Target, an ABM domain-containing protein from Lactobacillales: MKIMPITVNILYSGTGTNAQDFANEMMSTGVVSQIRQESGNLRYNYFTDMEDNQSVLLIDEWTDQAAIDDHHKSDMMTTIAELRIKYHLKMQVTRYVRDEK

Starting nanobody, numbered sequentially rather than by an antibody scheme: QVQLVESGGGMVQPGGSLRLSCAASGFSISEFVMSWVRRAPGKGPEWVSTIFPIIGSTSYADSVKGRFTISRDNAKNTLYLQMNSLKPEDTALYYCTATDLSDYIFYNDGRTYWGQGTQVTVSS

Folding the sequences together gives this model.
């Protein structure tokens, strides 16, 4: 049985510098580093939009759904939710798997 | 049954101080994002201050920074707002609110509970 990595795109949208400040706090407080050490995390990166300074894209990738389920049970999830409230962000979540032929 | 009951409002002269209290029941304030929101006569709600239970930080509207202090006593399950150097523009009905973090883990919006408010009047 082949393991199929799952890629998740989360678009965080806000006003002013709120989305960037959120991403910077996620990195500076060590939350991103802790997530990257979770079993099954393959990627966890923030990207800025060249044309929209009020949005930040997270791309995270996991070995399988079990890795995502474990992440969703972690204390990191409530910390992330609290930071989204602090910075008044909306998020849009989209999941992808590789296109197998 | 979530309940929030504000108290400590009243009339005060400009430059004075008041301390508002918000007694919570039916949940632990240590697990909720707690805020003060005010509504001045003829205006909509204005956010005043928030205390974040996990990250441990506080935030304030620019109009109240340096004058107001949000705090909580988890043992008494009570939220406070210390208001110093009060101005006539601080006159409003002050509400305590509570937001459950679990509602926000996977969603952009969640349930926020409101008290009935306590009146603060600052007049010379």
């Amino acid at each position: 049985m082949k393991i199929m990595p799952i890629t998740v795109n989360i678009l965080y949208s806000g006003t002013g510098t709120n989305a960037q400040d959120f991403a910077n706090e996620m990195m500076s407080t060590g939350v991103v580093s802790q997530i990257r050490q979770e079993s099954g995390n393959l990627r966890y990166n923030y990207f800025t939009d060249m044309e929209d300074n009020q949005s930040v894209l997270l791309i995270d990738e996991w070995t399988d759904q079990a890795a995502i389920d474990d992440h969703h049970k972690s204390d990191m999830m409530t910390t992330i939710a609290e930071l989204r409230i602090k910075y008044h962000l909306k998020m849009q979540v989209t999941r992808y798997v590789r296109d197998e032929k | 049954q979530v309940q929030l009951v504000e108290s400590g409002g009243g009339m005060v002269q400009p430059g004075g101080s008041l301390r508002l209290s918000c007694a919570a029941s039916g949940f632990s304030i240590s697990e909720f994002v707690m805020s003060w929101v005010r509504r001045a006569p003829g205006k909509g709600p204005e956010w005043v201050s928030t205390i974040f239970p996990i990250i441990g930080s506080t935030s304030y509207a620019d109009s109240v920074k340096g004058r107001f202090t949000i705090s909580r006593d988890n043992a008494k399950n009570t939220l406070y707002l210390q208001m110093n150097s009060l101005k006539p523009e601080d006159t409003a009905l002050y509400y305590c609110t509570a937001t459950d973090l679990s509602d926000y883990i996977f969603y952009n919006d969640g349930r926020t509970y409101w008290g009935q408010g306590t009146q603060v009047t600052v007049s010379s």

The site centres on the target helix bearing T78, E82, R84, I85 and K86. The binder's CDR2 gathers around target E82, CDR1 touches target I85, and CDR3 reaches across to target H72 and M91. All structures are predicted, and each outcome reflects a computed assessment of the interface, not a measurement.

## Trial 1: G110P

G110P alters a CDR3 glycine with no stable target contact. The variant scores below the starting design. Proline makes no lasting contact either, and although binder D109 gains a salt bridge to target K90, binder I54 and I105 leave target T78. A stiffer backbone may redirect the loop.

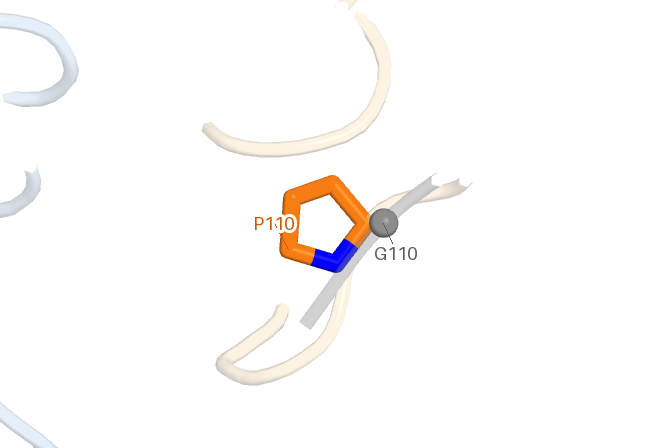
G110P, with old side chains gray and new ones orange; target residues, blue in close-ups, are too distant to appear here. Dashes in these pictures mark polar contacts in a single prediction; only those that persist from model to model count as bonds in the text.

## Trial 2: V33R

V33R replaces the CDR1 valine resting on target I85. The modelled interface deteriorates sharply. No reliable pose emerges, perhaps because arginine is too large for this spot.

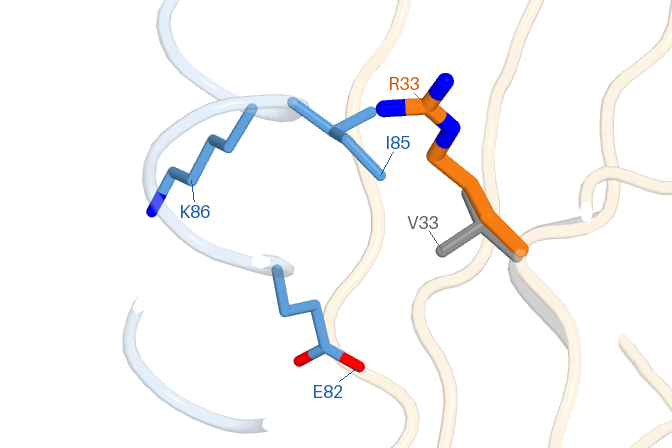
V33R laid onto the parent pose, with target E82, I85 and K86.

## Trial 3: I105L

I105L rebranches a CDR3 side chain lying against target M77 and T78. The variant scores about level with the parent sequence and is not kept. The pose shifts and leucine loses both contacts, suggesting that they are dispensable.

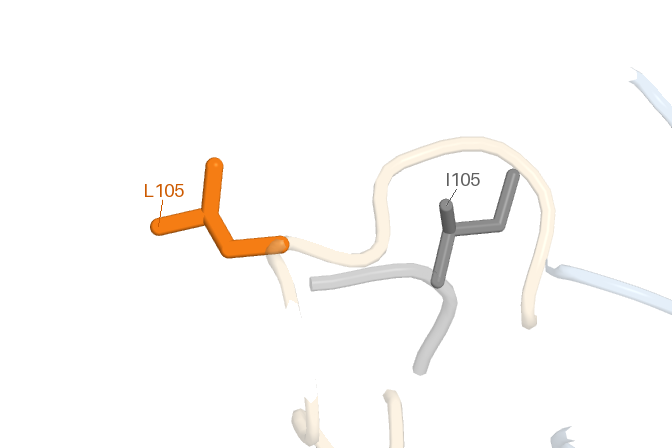
I105L, with the old binder laid onto the new pose.

## Trial 4: P53K/I105L/F106H

P53K/I105L/F106H changes residues touching target E82, M77 with T78, and H72, respectively. The result is inferior by the score. Binder K53 makes a backbone hydrogen bond with target E82, the other two only graze target H72, and backbone bonds to target R84 disappear. No single change can be blamed.

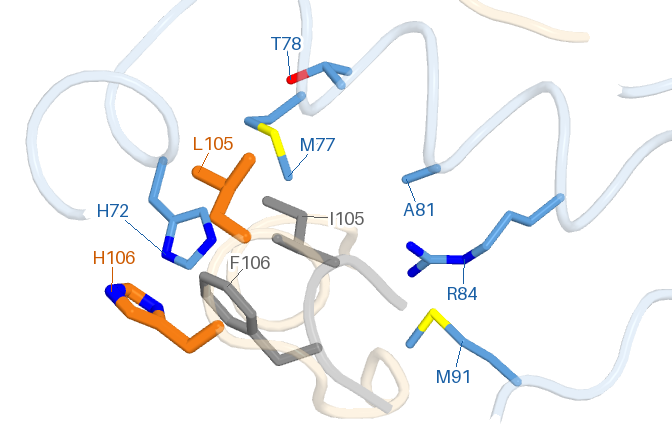
I105L and F106H near target H72, M77, T78 and R84.

## Trial 5: V33W/F52A/Y107Q

V33W/F52A/Y107Q replaces the valine on target I85, the phenylalanine across target E82, I85 and K86, and a tyrosine with a backbone bond to target R84. It scores far below the parent sequence. The binder cannot be placed confidently; crowding at 33 and a cavity at 52 are both plausible causes.

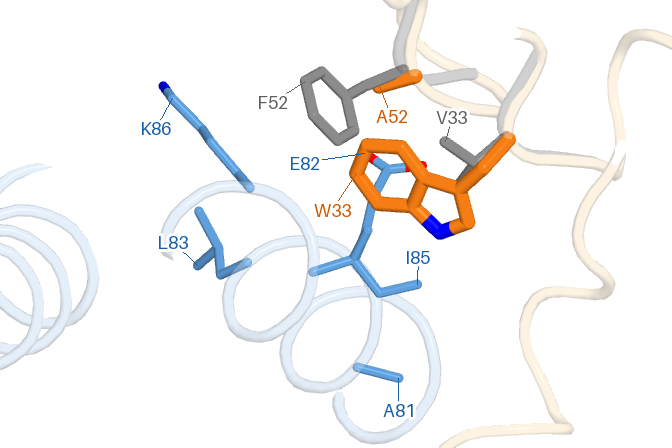
V33W and F52A laid onto the parent pose, with target E82, I85 and K86.

## Trial 6: F106E

F106E puts an acid in place of the CDR3 ring resting on target H72. The modelled interface improves, and the change is carried forward. Glutamate only brushes that histidine, while binder W47 meets target H88 and binder L101 takes over target I85 from binder V33. The gain may come from this resettling, since the glutamate's own contact does not explain it.

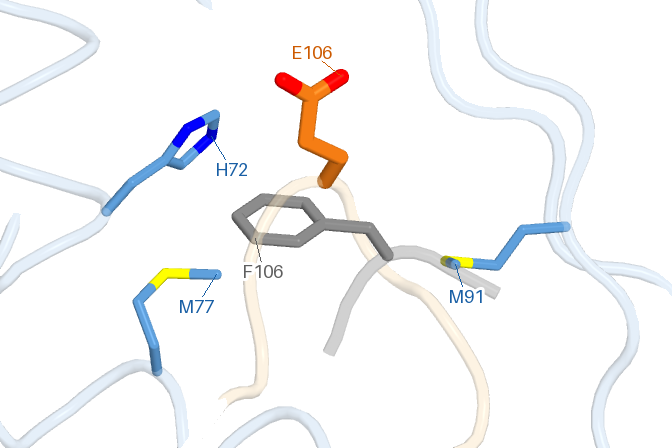
F106E with target H72, M77 and M91.

## Trial 7: I54N

I54N replaces a CDR2 isoleucine that now touches target T79 and E82, with a backbone bond to the latter. By the score, the variant is far inferior. Asparagine adds a hydrogen bond to target E82 but loses target T79. A short polar side chain apparently cannot replace nonpolar packing here.

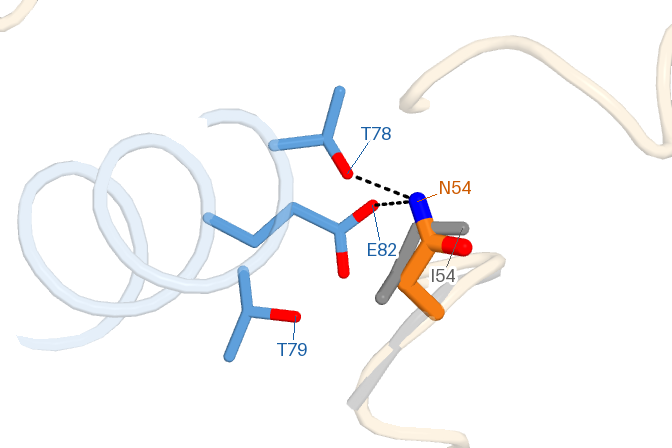
I54N with target T78, T79 and E82.

## Trial 8: I55Y

I55Y enlarges a CDR2 residue nestled against target E82, L83 and K86. The modelled interface deteriorates greatly. The pose becomes uncertain, possibly because the ring does not fit and disrupts this position's backbone bond to target E82.

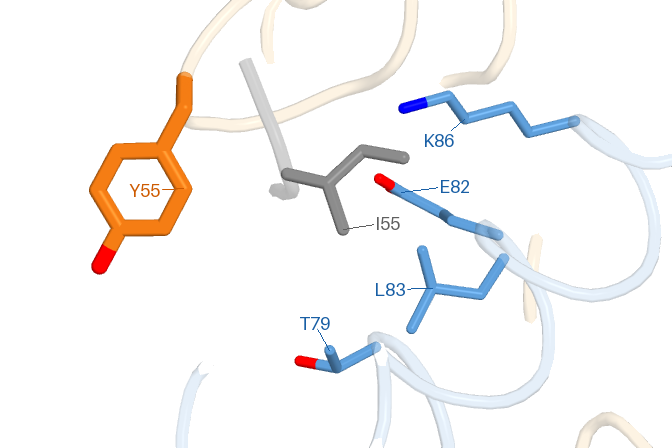
I55Y laid onto the parent pose, with target E82, L83 and K86.

## Trial 9: I54K

I54K replaces the isoleucine on target T79 and E82 with lysine. The variant scores above the parent sequence and succeeds it. Lysine keeps those contacts and adds target T78. Its methylene chain probably supplies the packing that asparagine lacks, and its charge may suit the nearby target acids D75 and E82.

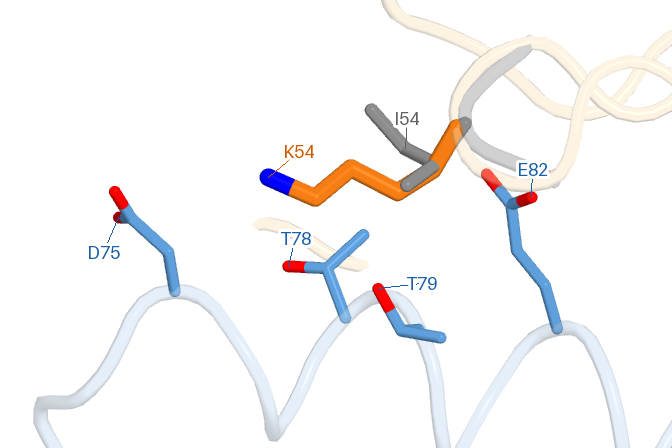
I54K with target D75, T78, T79 and E82.

## Trial 10: N108D

N108D adds negative charge to a CDR3 residue that has a backbone bond to target R84. The modelled interface holds about steady, and the parent sequence stays. The bond persists, which suggests that it depends little on the choice of amide or acid.

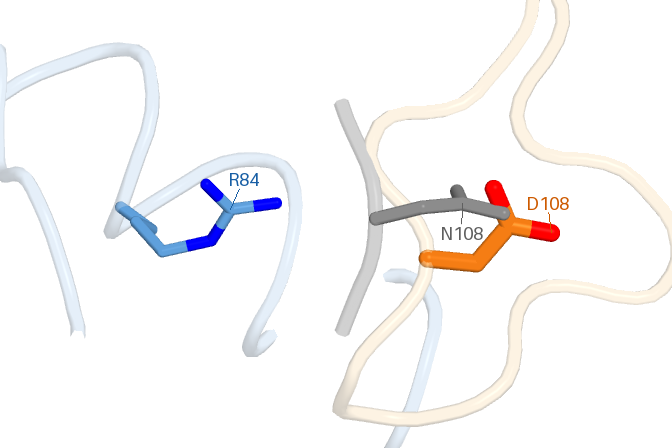
N108D with target R84.

## Trial 11: P53V/I105G/N108D

P53V/I105G/N108D changes the proline on target E82, an isoleucine now without stable contact, and the asparagine bonded to target R84. The combination scores far below the parent sequence. No dependable pose remains. Losing a proline and adding a glycine might loosen the loops, but the cause is unresolved.

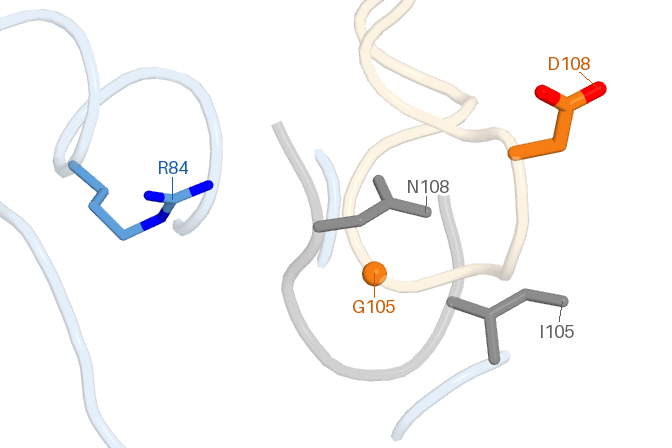
N108D and I105G laid onto the parent pose, with target R84.

## Trial 12: R111P

R111P replaces a CDR3 arginine with no lasting target contact. The modelled interface deteriorates. Proline finds no partner either, and binder Y104 loses target M77, hinting at an indirect effect on loop shape.

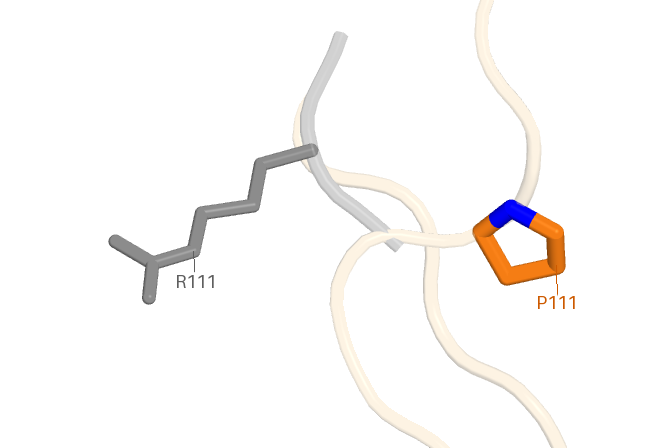
R111P, with the old binder laid onto the new pose.

## Trial 13: F52S/I55V/D109F

F52S/I55V/D109F alters the ring on target E82, I85 and K86, the isoleucine on target E82 and L83, and an aspartate now salt-bridged to target R84. The variant is far inferior by the score. Its placement is uncertain; reduced CDR2 packing and the missing charge pair could each contribute.

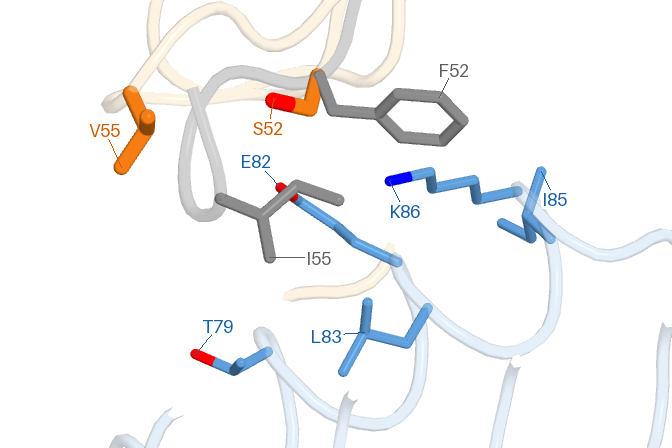
F52S and I55V laid onto the parent pose, with target E82, L83, I85 and K86.

## Trial 14: L101G

L101G replaces a CDR3 leucine lying on target A81, E82 and I85. The modelled interface deteriorates severely. Glycine holds none of these contacts, so the leucine's nonpolar cover of the helix probably matters, though added flexibility may also cost something.

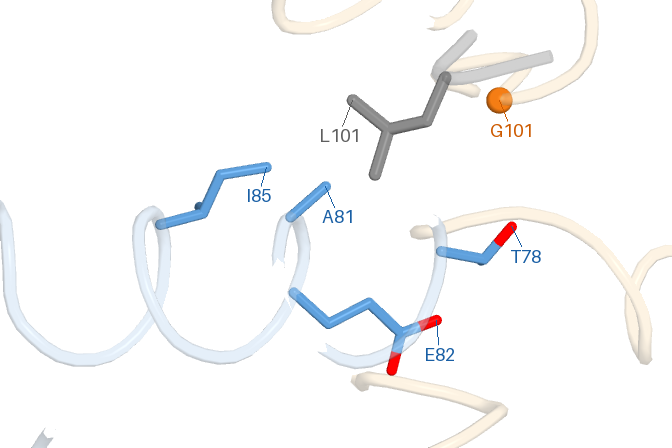
L101G with target T78, A81, E82 and I85.

## Trial 15: P53V/I105G/G110P

P53V/I105G/G110P changes the proline on target E82 and two CDR3 residues without stable contacts. Superior by the score, it becomes the parent sequence. Valine makes a backbone bond with target E82, glycine grazes target H72, and proline grazes target R84. Binder K54 gains hydrogen bonds to target T79 and the backbone of target D75.

Trial 11 shares two of these changes and trial 1 tests the third on the starting design, yet both score below their parent sequences. The effects therefore seem to depend on context, perhaps through where CDR3 bends and where it is rigid.

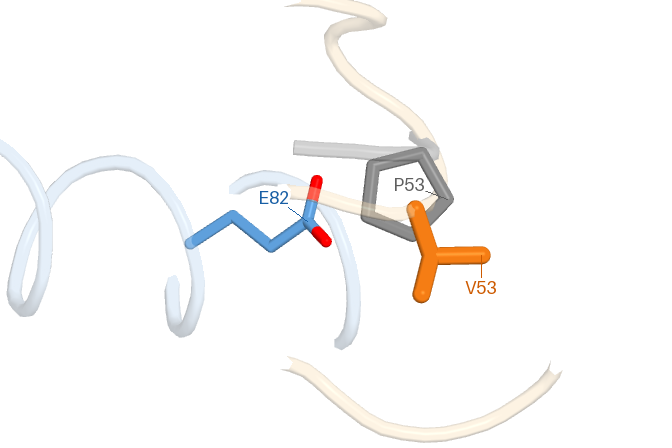
P53V with target E82.

## Trial 16: F52Y/E106F/P110W

F52Y/E106F/P110W alters the ring on target E82, I85 and K86, the CDR3 glutamate, and the proline near target R84. That glutamate now sits among target I10, Y44, H72 and I80, hydrogen bonding to target Y44 and H71 despite the like charge of target D60 nearby. The variant scores far below the parent sequence. No trustworthy pose results. Phenylalanine cannot make those side-chain bonds, but added bulk at 52 or 110 could also be responsible.

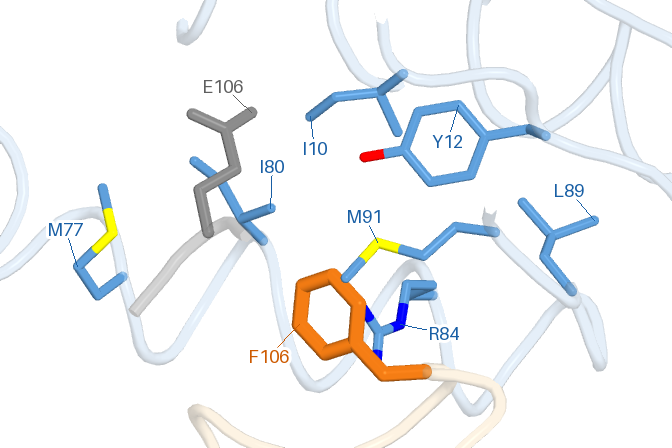
E106F laid onto the parent pose, with target I10, Y12, I80 and M91.

## Trial 17: Y104F/G105I/N108D

Y104F/G105I/N108D changes the tyrosine on target M77, I80 and A81, the glycine beside target H72, and the asparagine bonded to target R84. The modelled interface deteriorates steeply. Phenylalanine touches target A81 and R84, isoleucine finds no stable contact, and aspartate lacks the backbone bond. Binder K54 also loses its bonds to target D75 and T79, suggesting a disturbance that spreads beyond CDR3.

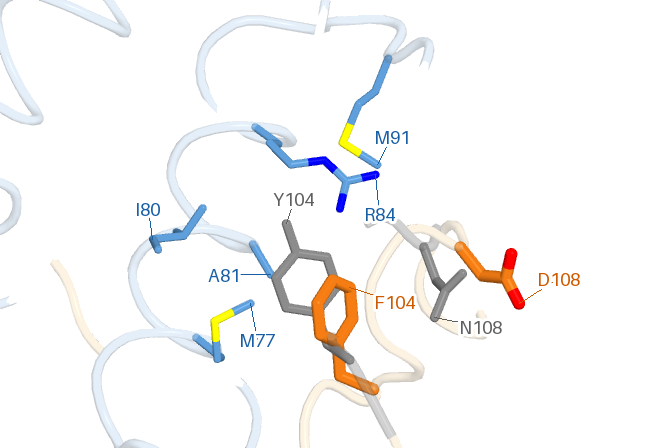
Y104F and N108D with target M77, I80, A81 and R84.

## What the predictions favor

The best design, F106E/I54K/P53V/I105G/G110P, scores far above the start and has a confidently predicted interface: QVQLVESGGGMVQPGGSLRLSCAASGFSISEFVMSWVRRAPGKGPEWVSTIFVKIGSTSYADSVKGRFTISRDNAKNTLYLQMNSLKPEDTALYYCTATDLSDYGEYNDPRTYWGQGTQVTVSS

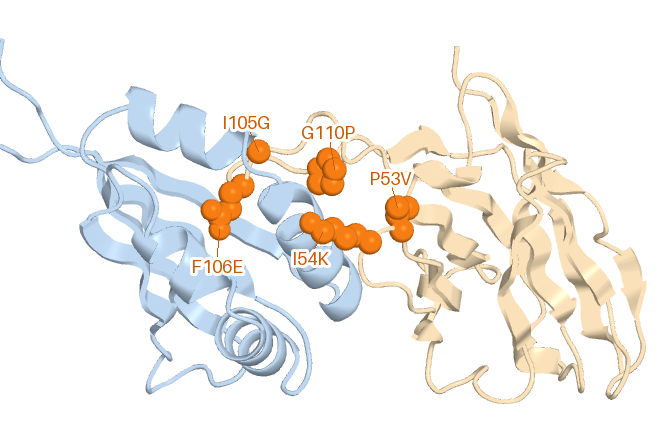
The final complex, with the target pale blue, the binder pale orange and changed side chains as orange spheres.

The predictions favor nonpolar cover of the target helix around E82 and I85, supplied by a small side chain at binder position 33, phenylalanine at 52, and aliphatic residues at 55 and 101. Binder residues 53 to 55 make backbone bonds with target E82, and position 54 does best with lysine, which both packs and hydrogen bonds.

In the modelled CDR3, Y104 covers target M77, E106 bonds to target Y44 and H71, and Y107 bonds to target D60 and W62, while binder N108 and D109 hold target R84. The roles of binder 104, 107 and 109 are inferred from contacts, since none is changed alone.

The predictions disfavor bulk at binder 33 or 55, a short amide at 54, and loss of the side chain at 101. Lone prolines at 110 or 111 also fare poorly, although P110 belongs to the best combination, so loop changes are best judged together.